# Mutating a minibinder against a YjbQ family protein

The binder covers a patch of its target, a YjbQ family protein, where strands bearing aromatic and charged side chains lie beside the end of a helix and a glycine-rich loop. The binder itself is a helical miniprotein of 78 residues. All structures and binding effects here are model predictions, so experiments could tell a different story.

Target sequence: MEFQKITQEIKKINFNSLRTDCDNFFEAVIVKEELNKLTDKLKQFFGAPAFPSKNRLSYSAQELVNGFGGLGPGQSLYLSGEQDALIFAMLWPWKDGVRTTVKIIQK

Starting binder: SRAAEEAARDRVIEAYLEAKGIKGKEAELFRLGVRSIVYRILSGEDDREARLERLRKKGMPEMVEVILRAREAVRRAR

Computed backbone of the complex, before any changes:
Amino acid sequence: MEFQKITQEIKKINFNSLRTDCDNFFEAVIVKEELNKLTDKLKQFFGAPAFPSKNRLSYSAQELVNGFGGLGPGQSLYLSGEQDALIFAMLWPWKDGVRTTVKIIQK
Amino acid sequence: SRAAEEAARDRVIEAYLEAKGIKGKEAELFRLGVRSIVYRILSGEDDREARLERLRKKGMPEMVEVILRAREAVRRAR
């Protein structure tokens, strides 16, 4: 799975704002009305969320996620790839209940 | 300006990486992580105190200090 292929498809969504769009890091803000479009595409690329989930994250995945702020209630993670070629997407709802930040990172 | 803010943030990050001798992929991931967290704190989208406390408990107190110094550098550059 390629980072560029994922972000090219994701950028077809009407984001509230684009914050960062680099070779290995994508960050954007989406409003609630568009969020299902984003999660549908994430499920197509990554499958079911790695968090929340009954399966535990590997130690290496957990360390990477912690370096980007970690996970907590209301947040979600999509993860694909192996050891040194991980791609992950983190969804972070804002306190306003309207906006969600998505980050997609290529290790 | 945004460019001045990002330069101020990055100077803090690079000073830490140089002092610790952190290079390559590890340094790249550290930069991305700190930049992202600083941005979220400055934008108000994250609960600053709860997030920083969580990072300290996960054994990342040096990263927290870099985040706080980078955030202050951005505020001064505004």
């Amino acid at each position: 799975m390629e980072f560029q292929k994922i972000t090219q498809e994701i950028k077809k969504i009407n984001f509230n704002s684009l914050r960062t769009d680099c070779d290995n890091f994508f960050e954007a803000v989406i409003v609630k009305e568009e969020l299902n479009k984003l999660t549908d595409k994430l499920k197509q690329f990554f499958g079911a969320p790695a968090f929340p989930s009954k399966n535990r994250l590997s130690y290496s995945a957990q360390e990477l996620v912690n370096g980007f702020g970690g996970l907590g209630p209301g947040q979600s993670l999509y993860l694909s790839g192996e050891q040194d070629a991980l791609i992950f997407a983190m969804l972070w709802p804002w306190k306003d209940g309207v906006r969600t930040t998505v980050k997609i990172i290529q290790k | 300006s945004r460019a001045a803010e990002e330069a101020a943030r990055d100077r803090v990050i690079e000073a830490y990486l140089e002092a610790k001798g952190i290079k390559g992929k590890e340094a790249e991931l550290f930069r991305l992580g700190v930049r992202s967290i600083v941005y979220r704190i400055l934008s108000g989208e994250d609960d600053r105190e709860a997030r920083l406390e969580r990072l300290r408990k996960k054994g990342m107190p040096e990263m927290v200090e870099v985040i706080l110094r980078a955030r202050e550098a951005v505020r001064r550059a505004r």

Each variant mutates the best design so far and is compared with it.

## I37W and D46V

Binder I37, in helix 2, rests against target F68 and G69, while loop residue D46 has no steady partner. Which way, if any, would these mutations move binding?

Downward, in the prediction, so the starting design stays. No reliable pose emerges, though tryptophan may be too bulky here.

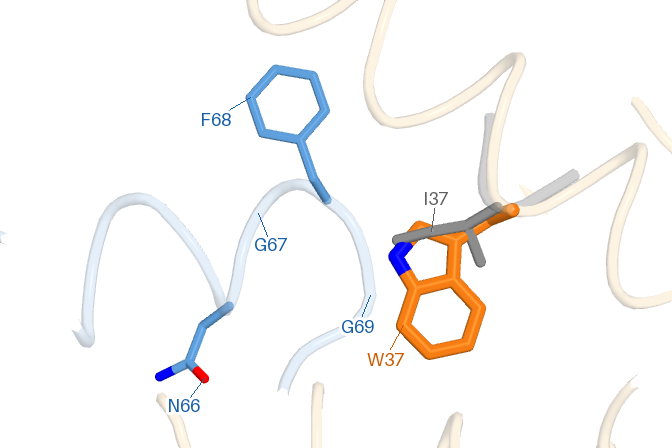
I37W beside target N66, G67, F68 and G69, with the old side chain gray, the new one orange and target residues blue. Throughout, dashed lines are the polar contacts of just the one model drawn; the description keeps to bonds found in a majority of the models.

## R51N and E72D

Binder R51, in helix 3, touches target W92 and hydrogen-bonds to the G69 backbone; binder E72, in helix 4, makes no steady contact. Should we expect improvement?

Yes, a large one is expected, and both mutations carry forward. N51 keeps only the W92 contact. A shorter, uncharged residue may fit more easily, but the contacts neither explain the gain nor separate the mutations.

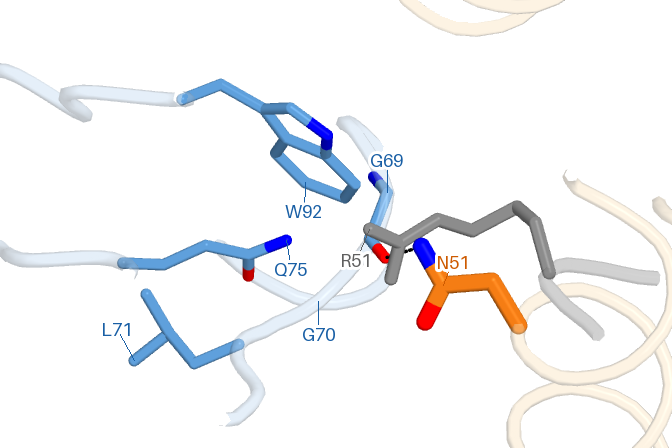
R51N near target G69, G70 and W92.

## K25Q and E45V

Binder K25, in helix 2, touches target K107, and loop residue E45 hydrogen-bonds to target W94 and T101. Is this variant likely to be stickier?

No, it is predicted to be far less sticky and is dropped. Its pose is uncertain, but valine cannot make glutamate's side-chain hydrogen bonds.

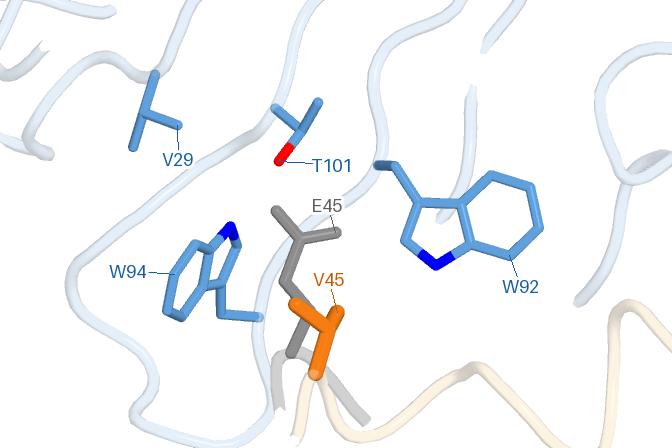
E45V laid onto the earlier pose, near target W92, W94 and T101.

## E45W

Here E45, the partner of target W94 and T101, changes alone. Would one anticipate weaker binding?

Yes, much weaker binding is predicted, so E45 stays. No dependable pose appears; the large ring probably cannot replace the carboxylate's bonds.

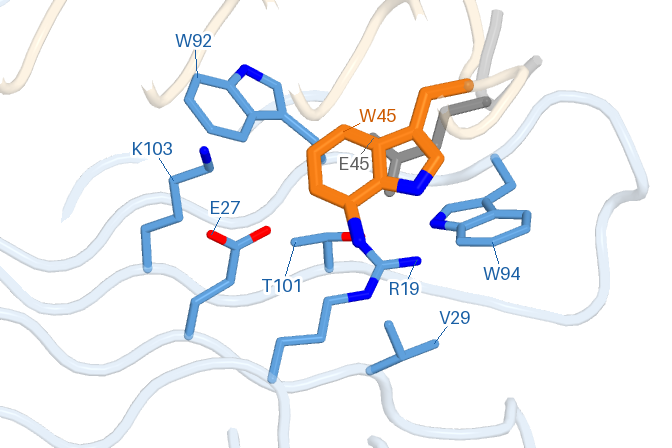
E45W among target R19, W94 and T101.

## R40Q and D46V

Binder R40, in helix 2, lies against target W92 and the similarly positive K103. Binder D46 now touches target K95. Could these mutations cost some grip?

No, the modelled grip tightens, and both are kept. Q40 retains W92 and hydrogen-bonds to K103, plausibly replacing repulsion with attraction. V46 also meets W92.

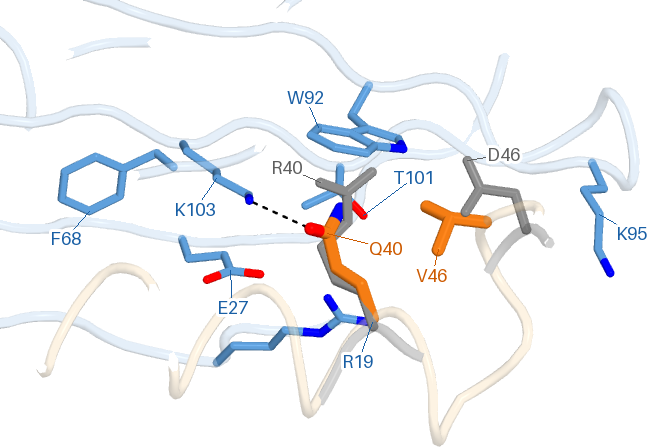
R40Q and D46V with target W92, K95 and K103.

## V46D

Binder V46 leans on target W92. Where would restoring aspartate move binding?

Predicted binding stays put, and V46 remains. D46 hydrogen-bonds to the target's K95 backbone, and binder S43 gains a bond to target R19. Valine apparently contributes little to the previous gain.

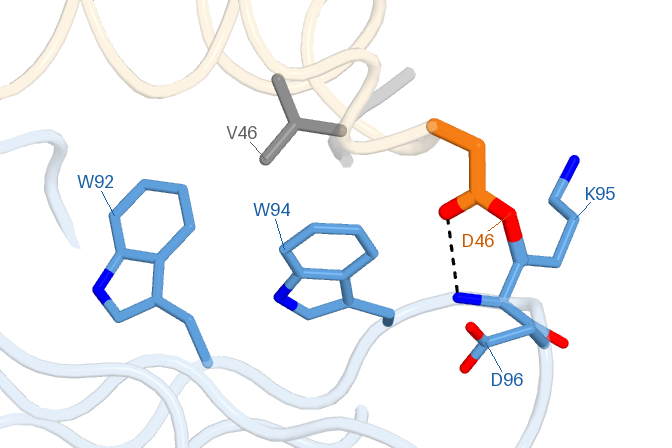
V46D near target W92, W94 and K95.

## Q40R

Binder Q40 touches target W92 and bonds to K103. Should we expect restoring arginine to help?

No, expect a steep decline, so Q40 stays. R40 puts positive charge back beside K103, and binder R54 loses contact with target G72. This lone reversal credits glutamine with the earlier gain, probably through relieved repulsion.

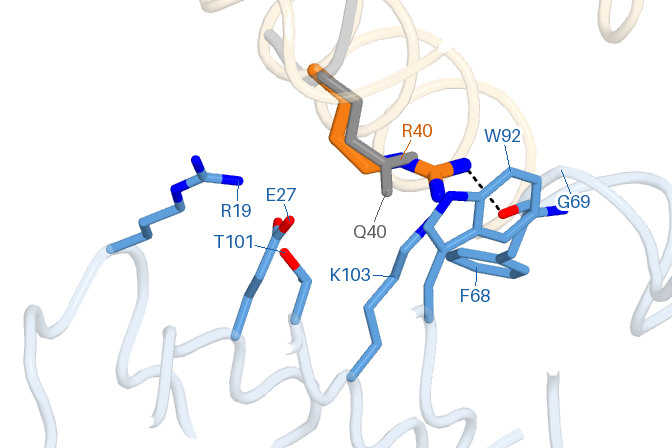
Q40R beside target W92 and K103.

## Y39T and R48K

Binder Y39, in helix 2, lies against target R19; binder R48, in helix 3, has no steady contact. Is this pair likely to add stickiness?

Yes, the variant is predicted to be stickier, and both carry forward. T39 still touches R19, which gains a hydrogen bond from binder S43. The smaller threonine may make room for that bond, though neither mutation is tested alone.

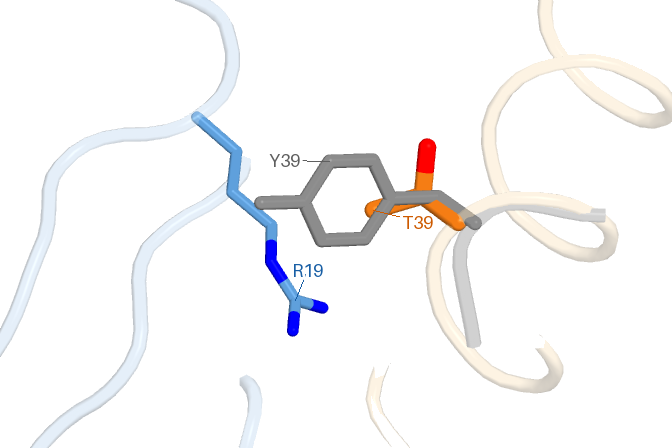
Y39T next to target R19.

## L32F and Q40R

Binder L32, in helix 2, nestles against target F25 and F68, while binder Q40 bonds to target K103. Would one anticipate weaker binding?

Yes, far weaker binding is predicted, and neither is kept. F32 additionally reaches target C22, but binder S36, S43 and N51 lose contacts. R40 again sets like charges together, which could alone explain the decline.

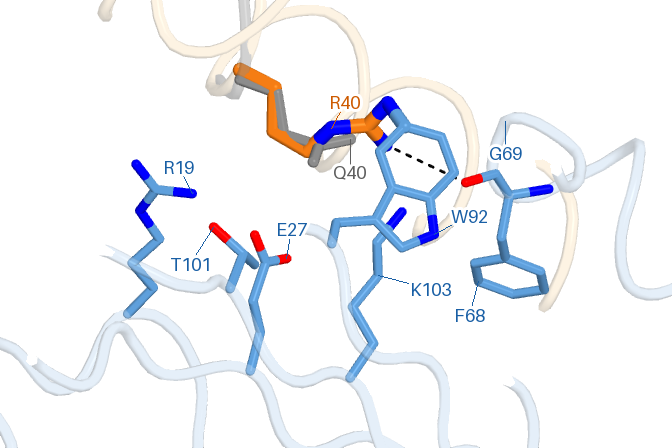
Q40R with target F68, W92 and K103.

## K25A and E28D

In helix 2, binder K25 touches target K107, and binder E28 hydrogen-bonds to target N24. Could shortening both cost some grip?

No, the computed grip is about the same, and the design stays as it was. Both contacts disappear, suggesting that they contribute little.

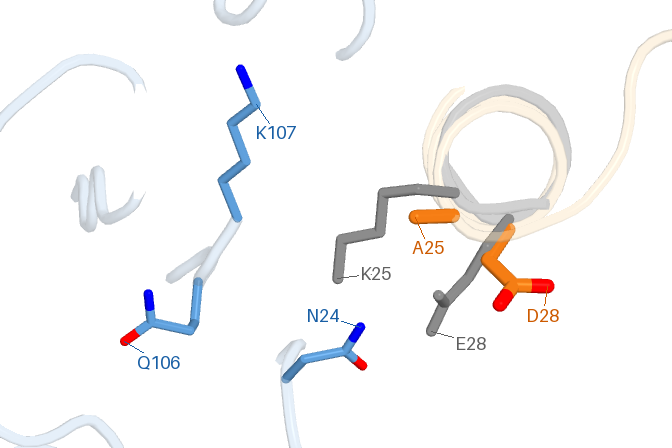
K25A and E28D near target N24 and K107.

## E45L and M60H

Binder E45 now forms a salt bridge with target R19 and hydrogen bonds with W94, T101 and the K95 backbone. Binder M60, in a loop, touches target N66. Which way would binding move?

Sharply downward, by prediction, so both are dropped. L45 merely rests on W94, while H60 bonds to target E63. The lost polar network is the likelier cause.

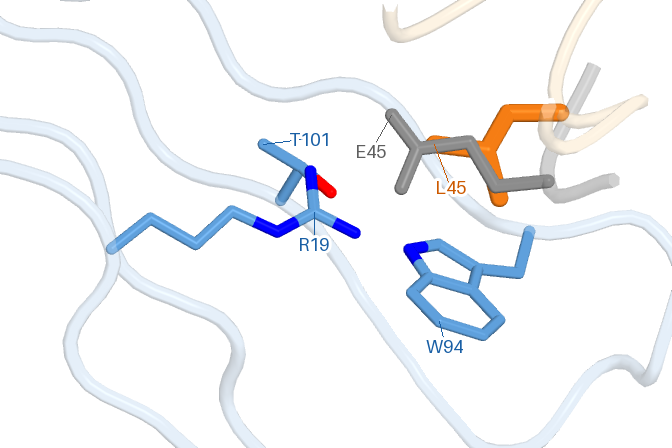
E45L with target R19, W94 and T101.

## L29M and T39R

In helix 2, binder L29 touches target F68, and binder T39 touches target R19. Should we expect these mutations to help?

No, expect no meaningful change; neither is adopted. M29 adds contact with target L64. R39 bonds to target T20 but brings like charge near R19, so gains and costs may cancel.

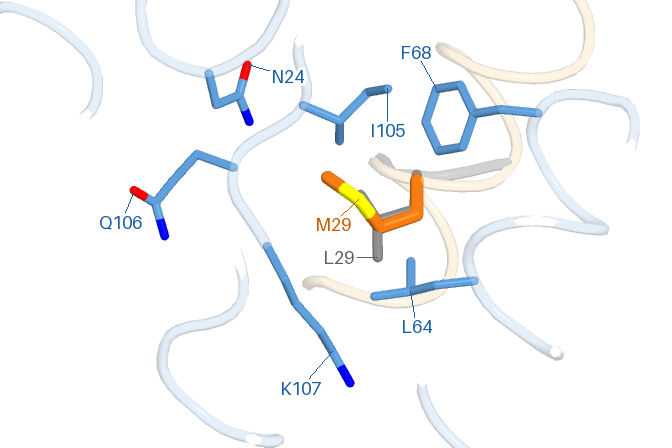
L29M near target L64 and F68.

## L32K and N51S

Binder L32 sits against target F25 and F68, and binder N51 against target W92. Is this variant likely to be stickier?

No, it is predicted to be less sticky and is set aside. K32 keeps both rings and bonds to target N24, while S51 loses W92. Either charge in a greasy spot or the lost packing could be responsible.

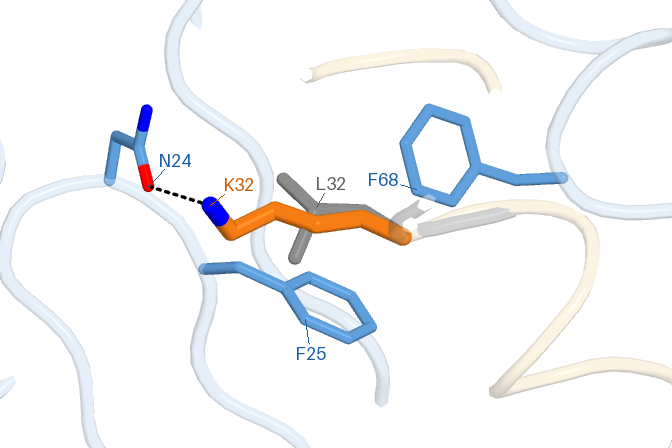
L32K beside target N24, F25 and F68.

## Q40I and L55Q

Binder Q40 meets target W92 and K103; binder L55, in helix 3, covers target G69. Would one anticipate weaker binding?

Yes, the prediction is weaker, and neither is kept. I40 retains only W92, and Q55 just grazes target N66. The pose shifts, giving binder L29 new contacts while binder L32 leaves target F68. Losing the K103 bond or the G69 packing may be the cause.

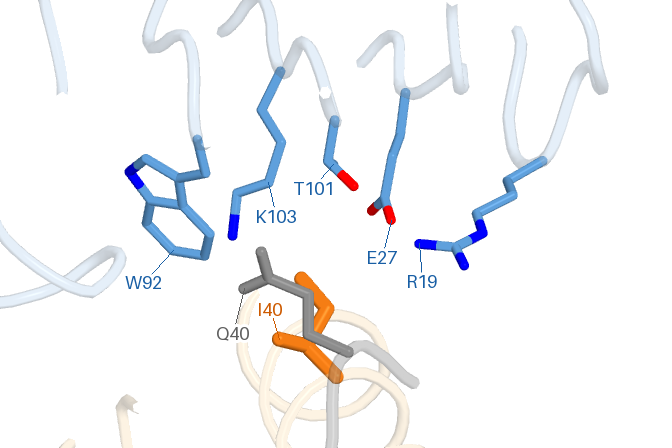
Q40I near target W92 and K103.

## A19K and I41L

Neither binder A19, in helix 1, nor I41, in helix 2, steadily touches the target. Could mutating them loosen the grip?

No, the modelled grip holds about level, and the design is unchanged. The replacements also lack steady contacts, which probably explains it.

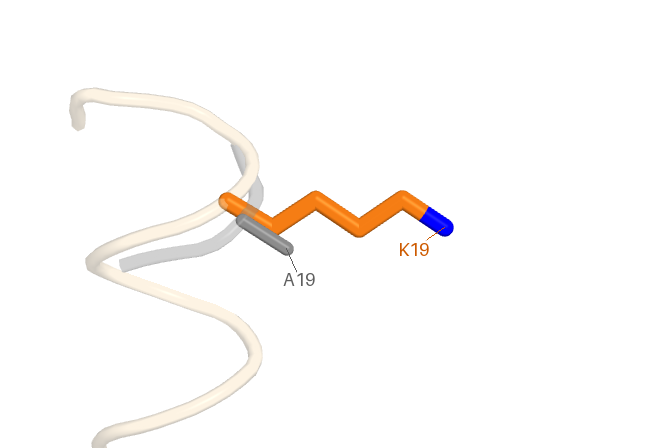
A19K, with no target residue close enough to draw.

## E45L

Binder E45 ties together target R19, W94, K95 and T101. Where would leucine alone move binding?

Far downward, in the prediction, so E45 stays. Only packing against W94 survives. Leucine needs no help from M60H to do this damage, presumably because it erases the polar bonds.

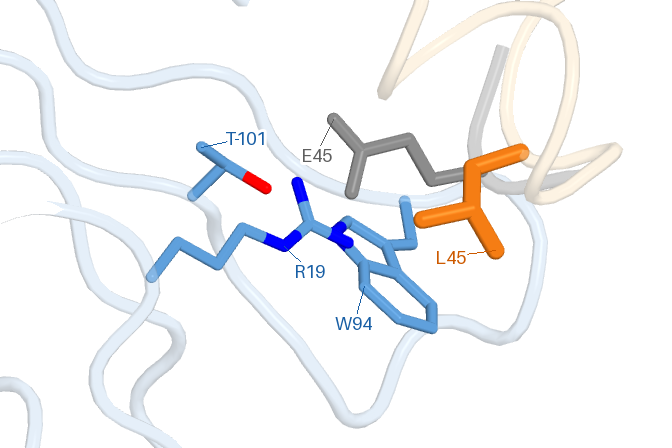
E45L beside target R19, W94 and T101.

## N51I

Binder N51 touches only target W92. Should we expect isoleucine to improve the binder?

Yes, improvement is expected, and I51 carries forward. It contacts both target G69 and W92, while binder R54 gains hydrogen bonds to the target backbone at G69 and G70. A compact hydrophobic residue probably seats helix 3 better against this loop.

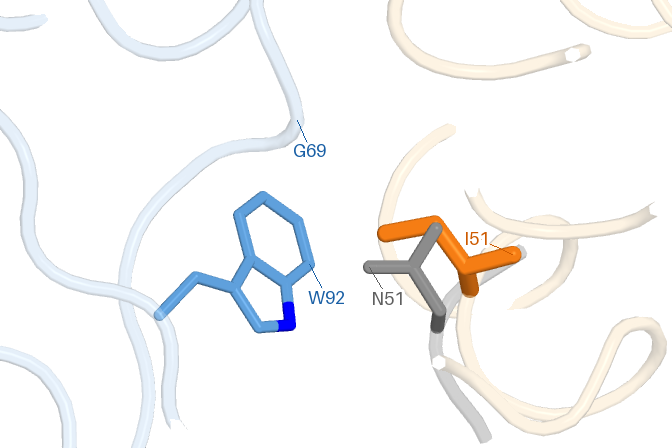
N51I with target G69 and W92.

## E45I

Binder E45 pairs with target R19, rests on W94 and bonds to T101 and the K95 backbone. Is isoleucine likely to be stickier?

No, it is predicted to be far less sticky and is dropped. I45 keeps only W94. Binder R54 picks up target L71, apparently too little to offset the lost bonds.

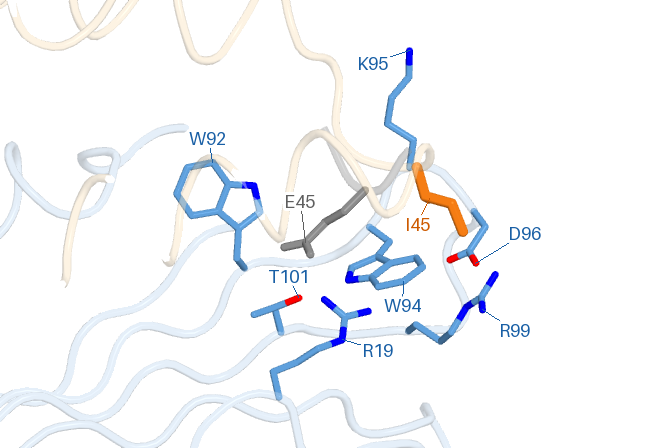
E45I among target R19, W94, K95 and T101.

## E45R

Binder E45 offers its negative charge to target R19. Could reversing that charge cost some grip?

Yes, the computed grip loosens greatly, and E45 stays. R45 keeps target W94 and T101 and forms a salt bridge with E27, but sits close to positive R19. Binder L29, S43 and R54 each lose a contact. Polarity alone seems insufficient here.

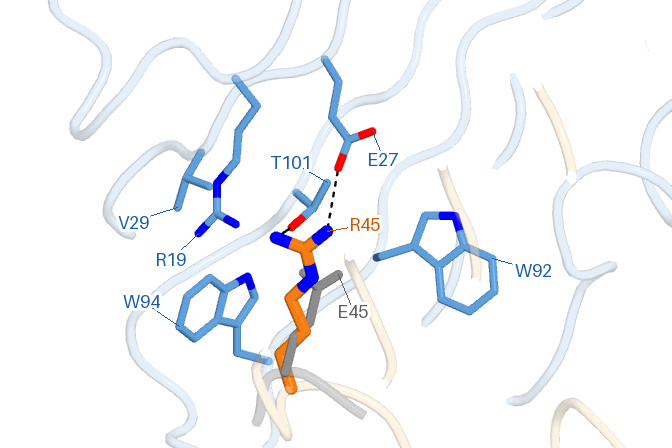
E45R near target R19, E27, W94 and T101.

## What this target wants from a binder

The best design overall carries Y39T, R40Q, D46V, R48K, R51I and E72D. It is predicted to bind far better than the start, with a confidently modelled interface.

Final binder: SRAAEEAARDRVIEAYLEAKGIKGKEAELFRLGVRSIVTQILSGEVDKEAILERLRKKGMPEMVEVILRARDAVRRAR

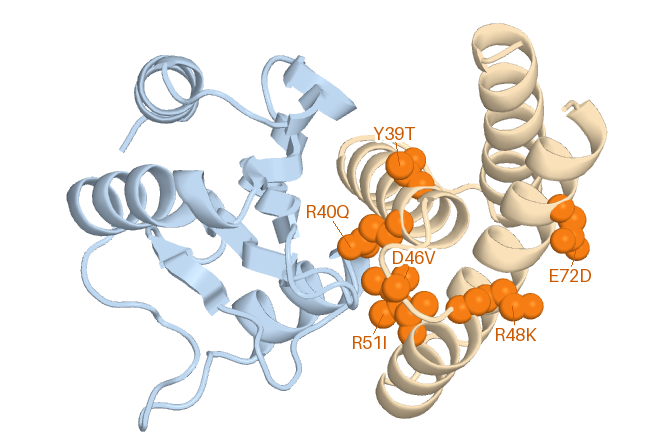
The final complex, with the target pale blue, the binder pale orange and side chains that differ from the start as orange spheres.

The predictions most clearly favor glutamate at binder position 45, facing target R19, W94 and T101. Aliphatic, aromatic and positive replacements all fare far worse. At position 40 they favor neutral, polar glutamine, which bonds to target K103; arginine is the residue to avoid there.

Hydrophobic packing supports these polar contacts. Isoleucine is favored at binder position 51, against target G69 and W92. Leucine appears worth keeping at position 32, against target F25 and F68, and at 55, against target G69, although that evidence comes from paired mutations. The same caution applies to threonine at 39. Binder positions 19, 25, 28, 41 and 46 tolerate at least some change with little predicted effect.